# Mutating a minibinder against a diphosphokinase

The target is 2-amino-4-hydroxy-6-hydroxymethyldihydropteridine diphosphokinase from Anaerolinea thermolimosa.

Target sequence: MIPVEQPACLLLGSNIQPEYYLPLAVRQLHGFFVVEGVSRVWQTPAVGSAGPPFLNAAMRIRTALSPEEIKRGVLRPLEAQMGRVRSEDKNAPRTIDIDLVLWGEQVLEPRIWEWVHVAVPVAEVWPYPLTGPGGETLQEAAHRLRTDARLDHRKDVPLTGGTA

Starting binder sequence: DRRETLRAFRAAIALFLARLRSGAVDSEDILNPFRFIIQEAEEAVEESEAAGDDDDDLVEDLKVLLRRLRDAVDEAERRRRRRRRRR

Here is the predicted structure of the unmutated complex.
């Protein structure tokens, strides 16, 4: 049986040398997945700590892998290879985080409706209908969250892996 | 659990092998991560065997895929070295 391909969305984050690690992760992910879109790079302050600001980007991929296969077979090994430092502080500085936030019709990160650093980059690459609490679309949520929070486009950090 | 991890590696490595063999991936940035994932998957196989898990077909499938991926990565690296010398 040929497995059914699904669109999925990854959210990447970095606050240790992010101008180096974020483009590197994007380039490497092009090797592992069919990449159909890459967002711009967005800067937010670190949440809950005095750490350096985060850079975030999102990638839309197409894959026959399940959510667990993506996480266990690709994302965790790639994060380890790039030197992710694990700590009890979930807001501690990171070389790279790569999270699976959407898979097919499933919302795997429900805080996409609450967190600007998730909503904005994902909205740039996700063309499919997605409706949250109260009937809000993803584009509406991204707009709303952006008016209430600091979020800066980092034009100086191009993501060259999105040449398609 | 260990079985889910082995299944995840089997699926992912089959996909990587197909992409590498098609010529879609030939970047130095990707060859090192493939070698690292091979190492991680080999360690997962060893842990399953040491634990005595009843997953012989899954383990054998994965071992075959790992050998094939290693060979494909080695060949891709040789092609890359030849191209660099011709510059």
């Amino acid at each position: 049986m040929i497995p059914v391909e699904q669109p999925a969305c990854l959210l990447l984050g970095s606050n240790i040398q992010p101008e180096y690690y974020l483009p590197l992760a994007v380039r490497q992910l092009h090797g592992f997945f069919v990449v159909e879109g890459v967002s711009r790079v967005w800067q937010t302050p670190a949440v809950g700590s005095a750490g350096p600001p985060f850079l975030n980007a999102a990638m839309r991929i197409r894959t026959a892998l399940s959510p667990e296969e993506i996480k266990r077979g690709v994302l965790r090994p790639l994060e380890a290879q790039m030197g992710r430092v694990r700590s009890e502080d979930k807001n501690a500085p990171r070389t790279i985080d790569i999270d699976l936030v959407l898979w097919g019709e499933q919302v795997l990160e429900p805080r996409i409706w609450e967190w600007v650093h998730v909503a904005v980059p994902v909205a740039e690459v996700w063309p499919y209908p997605l409706t949250g609490p109260g009937g809000e679309t993803l584009q509406e949520a991204a707009h709303r969250l952006r008016t209430d929070a600091r979020l800066d486009h980092r034009k100086d950090v191009p993501l060259t892996g999105g040449t398609a | 659990d260990r079985r889910e991890t082995l299944r995840a590696f089997r699926a992912a490595i089959a996909l990587f092998l197909a992409r590498l063999r098609s010529g879609a991936v030939d970047s130095e940035d990707i060859l090192n991560p493939f070698r690292f994932i091979i190492q991680e998957a080999e360690e997962a196989v060893e842990e399953s065997e040491a634990a005595g898990d009843d997953d012989d077909d899954l383990v054998e499938d994965l071992k075959v895929l790992l050998r094939r991926l290693r060979d494909a990565v080695d060949e891709a690296e040789r092609r890359r070295r030849r191209r660099r010398r011709r510059r």

Every structure here, and the effect of every mutation, is a computed prediction rather than a measurement.

1. Is the binder mutation I37P expected to raise or lower affinity? It is expected to lower it, so the starting design remains the incumbent, the best so far. Ile37, in the binder's second helix, rests against target Phe32 and Pro77. Proline keeps only Phe32, while binder Val25 loses target Gly31 and binder Asp29 loses its salt bridge to target Arg27. Lacking a backbone NH, proline probably disturbs the helix as well as thinning the packing.

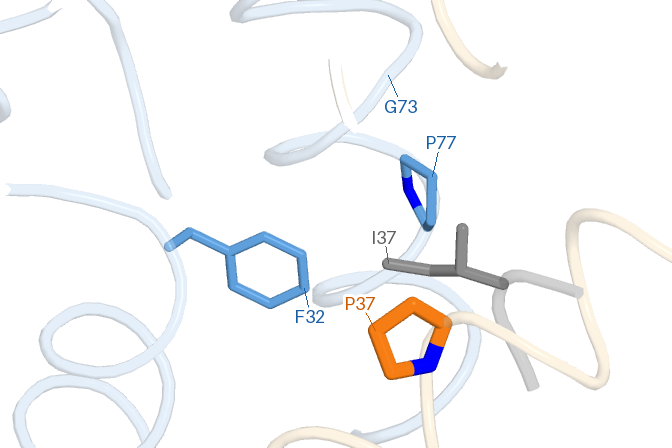
I37P beside target Phe32, Gly73 and Pro77, with the old side chain gray, the new one orange and target residues blue. Throughout, dashed lines are the polar contacts of just the one model drawn; only those that persist from model to model count as bonds in the text.

2. How does R19M+F36Q stack up against the incumbent? Its predicted binding falls far behind. Binder Arg19, in the first helix, hydrogen-bonds to the backbone of target His30, Gly31 and Phe33, while binder Phe36, in the second, covers target Pro77, Ala80 and Gln81. Methionine cannot replace those bonds, and glutamine is a polar substitute for a ring. The variant cannot be placed reliably, however, and the blame cannot be divided.

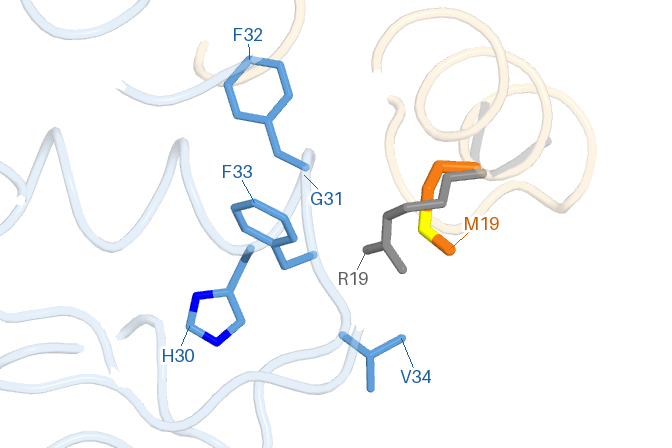
R19M laid onto the earlier design's pose, with target His30 through Val34.

3. How does T5D+R7H bind compared with the incumbent? It is predicted to bind about as well, and is not kept. In the binder's first helix, Asp5 trades threonine's hydrogen bond to target Arg72 for a salt bridge, plausibly an even exchange. Binder Arg7 only grazes target Glu69, and histidine makes no lasting contact.

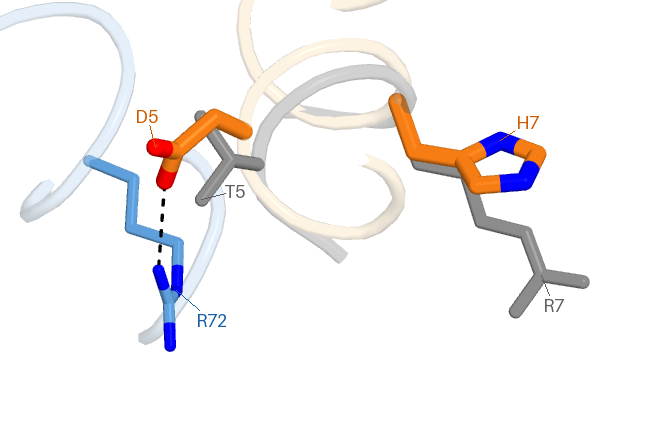
T5D+R7H with target Arg72.

4. Is I37E an upgrade for binding? No, it is a predicted downgrade. Glutamate keeps target Pro77 but leaves Phe32 for Gly73. The binder shifts, gaining contacts through its Val25 and Pro33 and losing others through Glu4, Ala8 and Phe9. A charged group probably sits poorly on the nonpolar patch that isoleucine covers.

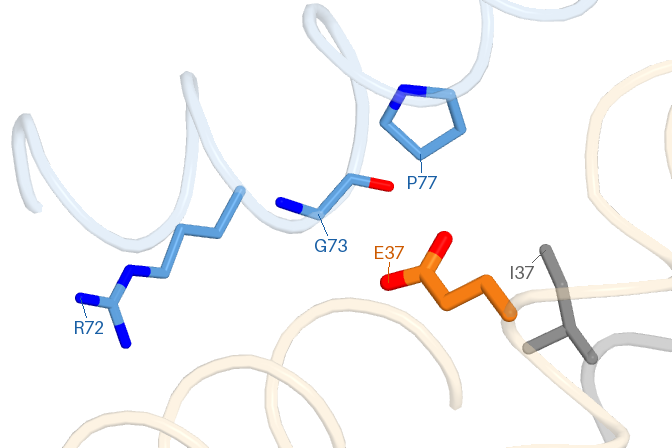
I37E with target Arg72, Gly73 and Pro77, the old binder laid onto the new pose.

5. Should we expect R19V to enhance or reduce affinity? We should expect a large reduction. Arginine lies along target Gly31, Phe32 and Phe33 and bonds to the backbone there; valine merely brushes Gly31, and binder Val25 also loses hold of that glycine. This lone mutation shows how much rests on Arg19, probably for both its reach and its hydrogen-bond donors.

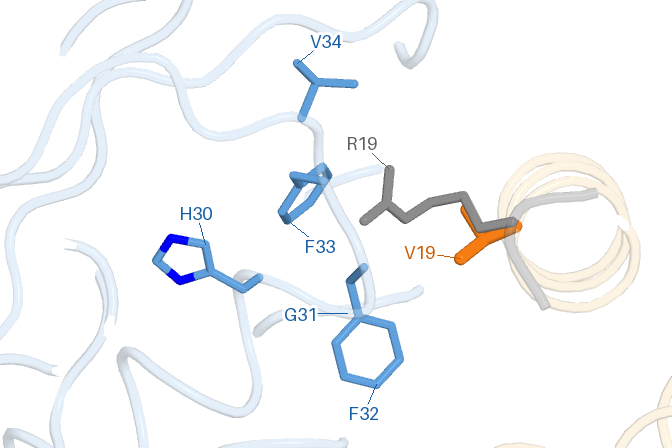
R19V with target His30 through Val34.

6. Where does R7K stand against the incumbent? Its predicted binding is roughly level, so arginine stays. Lysine gives up the faint touch on target Glu69, and binder Val25 parts from target Gly31. Neither contact seems to matter much, which suggests that losing the Val25 contact does not explain the earlier setbacks.

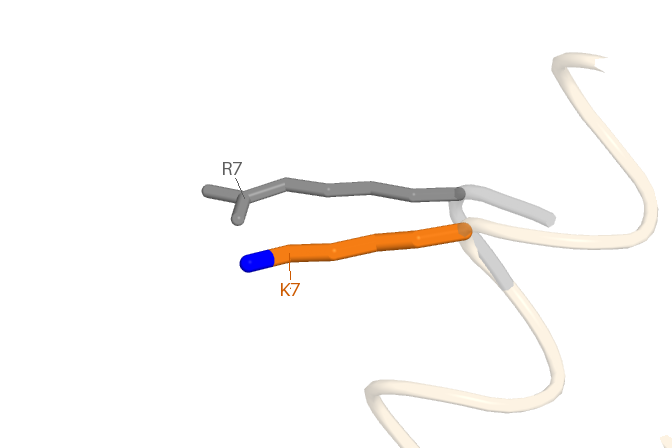
R7K, with no target residue near enough to draw.

7. Does T5Q bind more tightly or more weakly than the incumbent? Its modelled binding is much the same, and it is set aside. Glutamine hydrogen-bonds to the backbone of target Arg72, the residue threonine also engages, while binder Phe9 slips off target Gly73. Position 5 appears to accept several polar side chains.

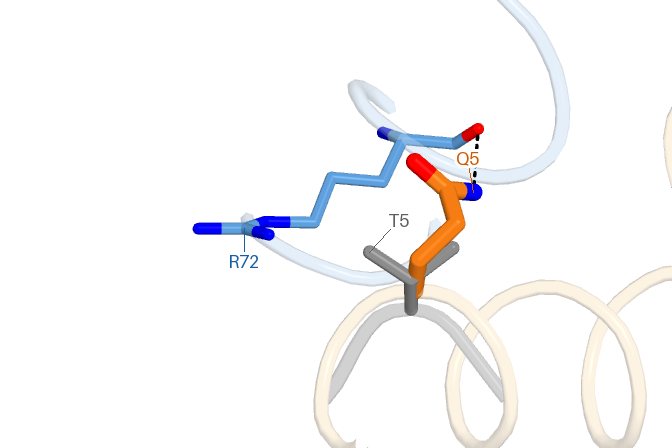
T5Q with target Arg72.

8. Is A12F+D29W an upgrade over the incumbent? No, it is predicted to be a large downgrade. Binder Ala12, in the first helix, sits against target Gly73; phenylalanine instead reaches target Phe32, Leu65 and Val74. Binder Phe16 loses that same Phe32 and Val74, as though crowded out, and Arg19 loses its bond to target His30. In the second helix, Trp29 lies against target Arg27, His30 and Gly31, but forfeits aspartate's salt bridge to Arg27 and backbone hydrogen bond to Gln28. Either bulky newcomer could be responsible.

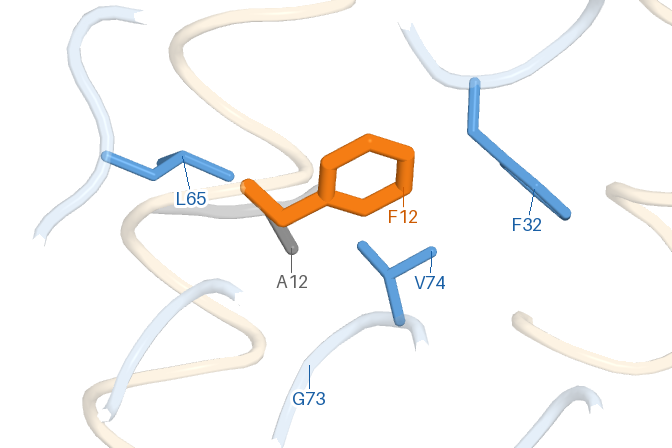
A12F with target Phe32, Leu65, Gly73 and Val74.

9. Is R19E expected to strengthen or weaken binding? It is expected to weaken it greatly. Glutamate only skims target Gly31 and Phe32, and arginine's hydrogen bonds are gone. Backbone carbonyls need donors, which neither a carboxylate nor valine's side chain supplies, so the two substitutions probably fail for a shared reason.

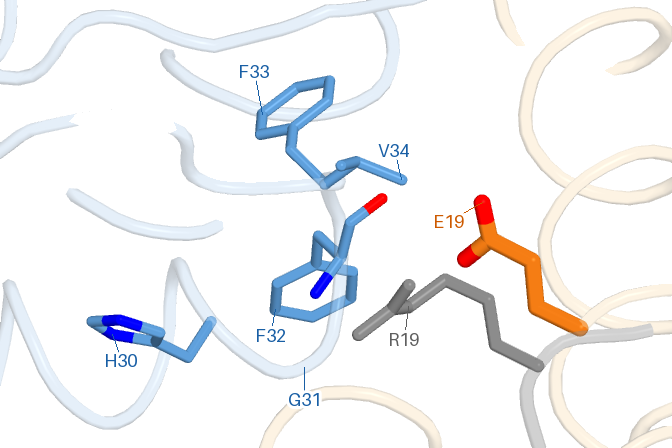
R19E with target His30 through Val34.

10. How does F36L measure up to the incumbent? It comes out about even in predicted binding, and phenylalanine stays. The ring spans target Pro77, Ala80 and Gln81, whereas leucine meets only Gln81. That extra coverage seems dispensable, at least when a nonpolar side chain remains.

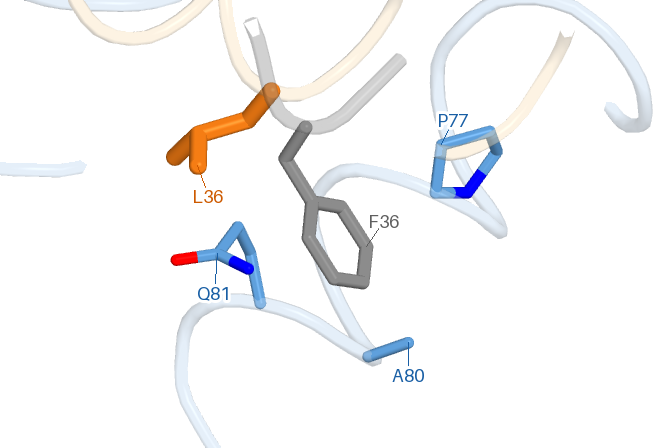
F36L with target Pro77, Ala80 and Gln81.

11. How well does F9A+R19M bind next to the incumbent? It is predicted to bind far more weakly. Binder Phe9, in the first helix, lies over target Gly73 and Pro77, and alanine removes its ring, while methionine removes the donors of Arg19. No trustworthy pose emerges. Since replacing Arg19 alone is already so costly, we learn little about Phe9 itself.

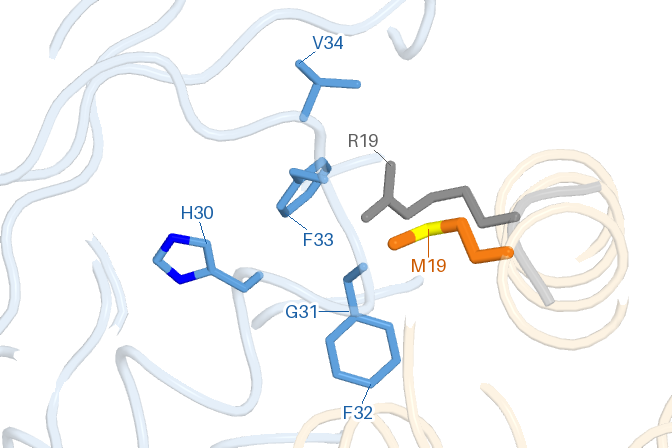
R19M superimposed on the earlier design's pose, beside target His30 through Val34.

12. Does A8D+I30H improve on the incumbent? No, predicted binding takes a large step down. Binder Ala8, in the first helix, fits against target Glu69 and Arg72. Aspartate forms a salt bridge with Arg72 but brings its negative charge close to Glu69, and binder Glu4 and Thr5 lose their packing and hydrogen bond, respectively, with Arg72. In the second helix, His30 keeps isoleucine's contact with target Gly31, meets the target's own His30 and bonds to the backbone of target Arg27. Charge repulsion is a plausible cause, though neither mutation is tested alone.

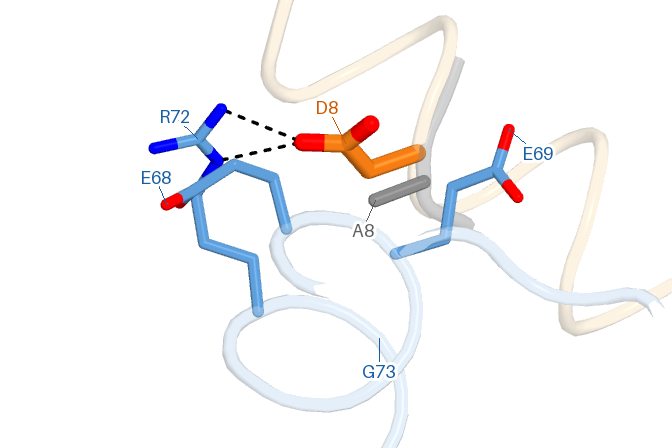
A8D with target Glu68, Glu69, Arg72 and Gly73.

13. Should L15W+F34N raise affinity or lower it? It is expected to lower it sharply. Binder Leu15, in the first helix, touches target Leu65, and binder Phe34, in the second, meets target Phe32. Tryptophan may be too large for the one site, or asparagine too small and polar for the other. With the variant's placement uncertain, both remain conjectures.

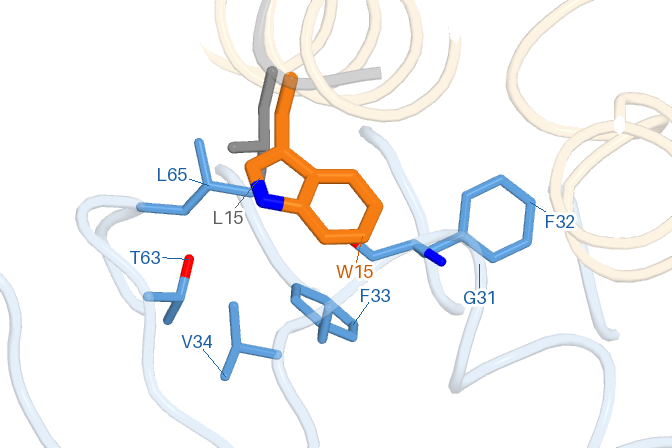
L15W laid onto the earlier design's pose, with target Gly31 through Val34, Thr63 and Leu65.

14. How does F9Q+R19W fare against the incumbent? It trails far behind in predicted binding. Glutamine puts a polar group where Phe9 covers target Gly73 and Pro77, and tryptophan, despite its size, is unlikely to reproduce arginine's spread of bonds to the target backbone. The result fits the other losses of Arg19, but there is no dependable structure to check that reading.

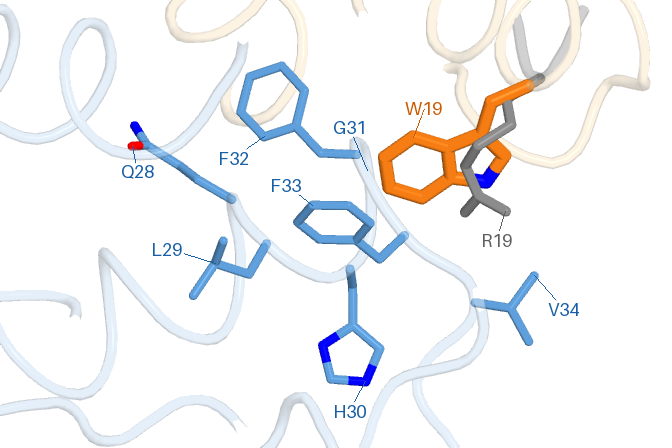
R19W laid onto the earlier design's pose, with target Gln28 through Val34.

15. How does E40Y bind compared with the incumbent? It is predicted to bind more tightly, and becomes the new incumbent. Glu40, in the binder's second helix, has no steady partner on the target, whereas tyrosine settles against target Pro77 and Ala80. Aromatic rings pair well with proline, so the gain probably comes from extending the nonpolar interface.

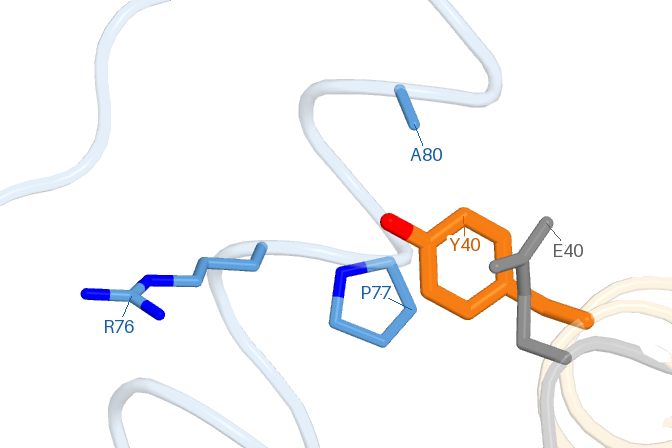
E40Y with target Arg76, Pro77 and Ala80.

16. Is T5D+P33A an upgrade over the incumbent, which now carries Tyr40? Yes, it is a predicted upgrade, and both mutations are carried forward. Binder Asp5 replaces threonine's hydrogen bond with salt bridges to target Arg72 and Arg76. Binder Ala33 touches target Gln28 and Phe32 just as proline does, but may let the second helix form more regularly; nearby, binder Asp29 recovers contacts with target Leu24 and Gln28 seen in the starting design. T5D brings no gain alongside R7H in trial 3, but it does not reach Arg76 there, so neither mutation can take sole credit.

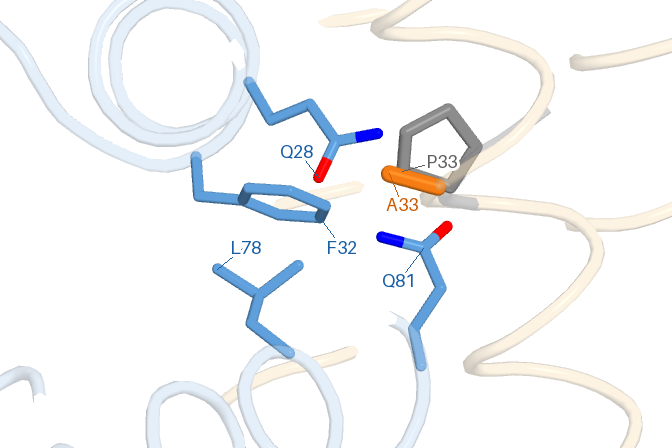
P33A with target Gln28, Phe32, Leu78 and Gln81.

17. Is F36I+Q39N expected to enhance or reduce affinity? It is expected to do neither, and the incumbent stands. Binder Phe36 now spans target Pro77, Ala80, Gln81 and Arg84, while isoleucine meets Leu78 and Gln81. Position 39, on the same binder helix, has no steady target contact with either side chain. Binder Asp5 also loses its bridge to target Arg76, hinting that this bridge is not essential.

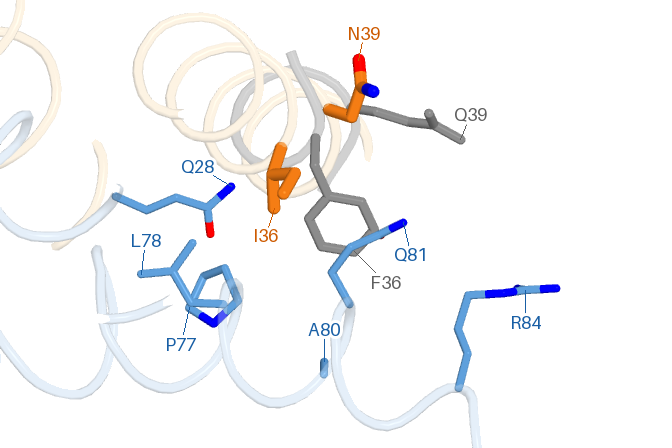
F36I+Q39N with target Gln28, Pro77, Leu78, Ala80, Gln81 and Arg84.

The best design overall comes from trial 16 and carries T5D+P33A+E40Y. It is predicted to bind better than the starting design, and its interface is modelled with confidence.

Final binder sequence: DRREDLRAFRAAIALFLARLRSGAVDSEDILNAFRFIIQYAEEAVEESEAAGDDDDDLVEDLKVLLRRLRDAVDEAERRRRRRRRRR

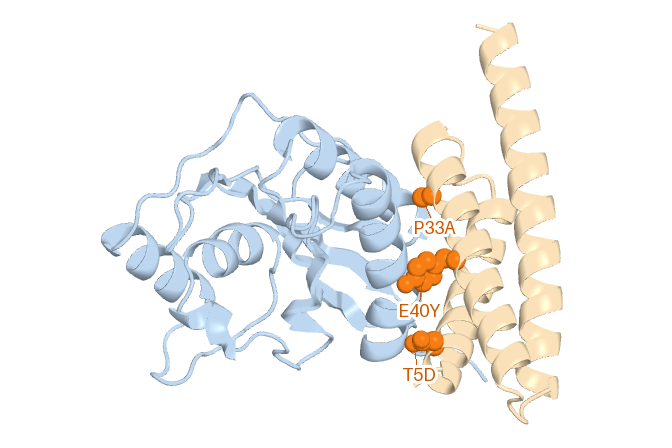
The whole final complex, with the target pale blue, the binder pale orange and the side chains of T5D+P33A+E40Y as orange spheres.

So what does this target want from a binder? The predictions most clearly favor arginine at binder position 19, donating hydrogen bonds to the backbone of target His30, Gly31 and Phe33; every variant without it fares far worse. They also favor nonpolar cover over target Phe32 and Pro77, supplied by binder Ile37 and extended toward target Ala80 by Tyr40. Binder Phe9, Leu15, Phe16 and Phe34 belong to the same nonpolar face, though none is tested alone. Aspartate at binder position 5, facing the target's arginines, and alanine at 33 are favored as a pair.

Binder position 7 tolerates the changes tried, and 36 accepts leucine or isoleucine. The predictions argue against proline or glutamate at 37. Less certainly, because the evidence comes from paired mutations, they favor keeping alanine at 8 and 12 and aspartate at 29, and avoiding both negative charge beside target Glu69 and bulk that displaces existing contacts.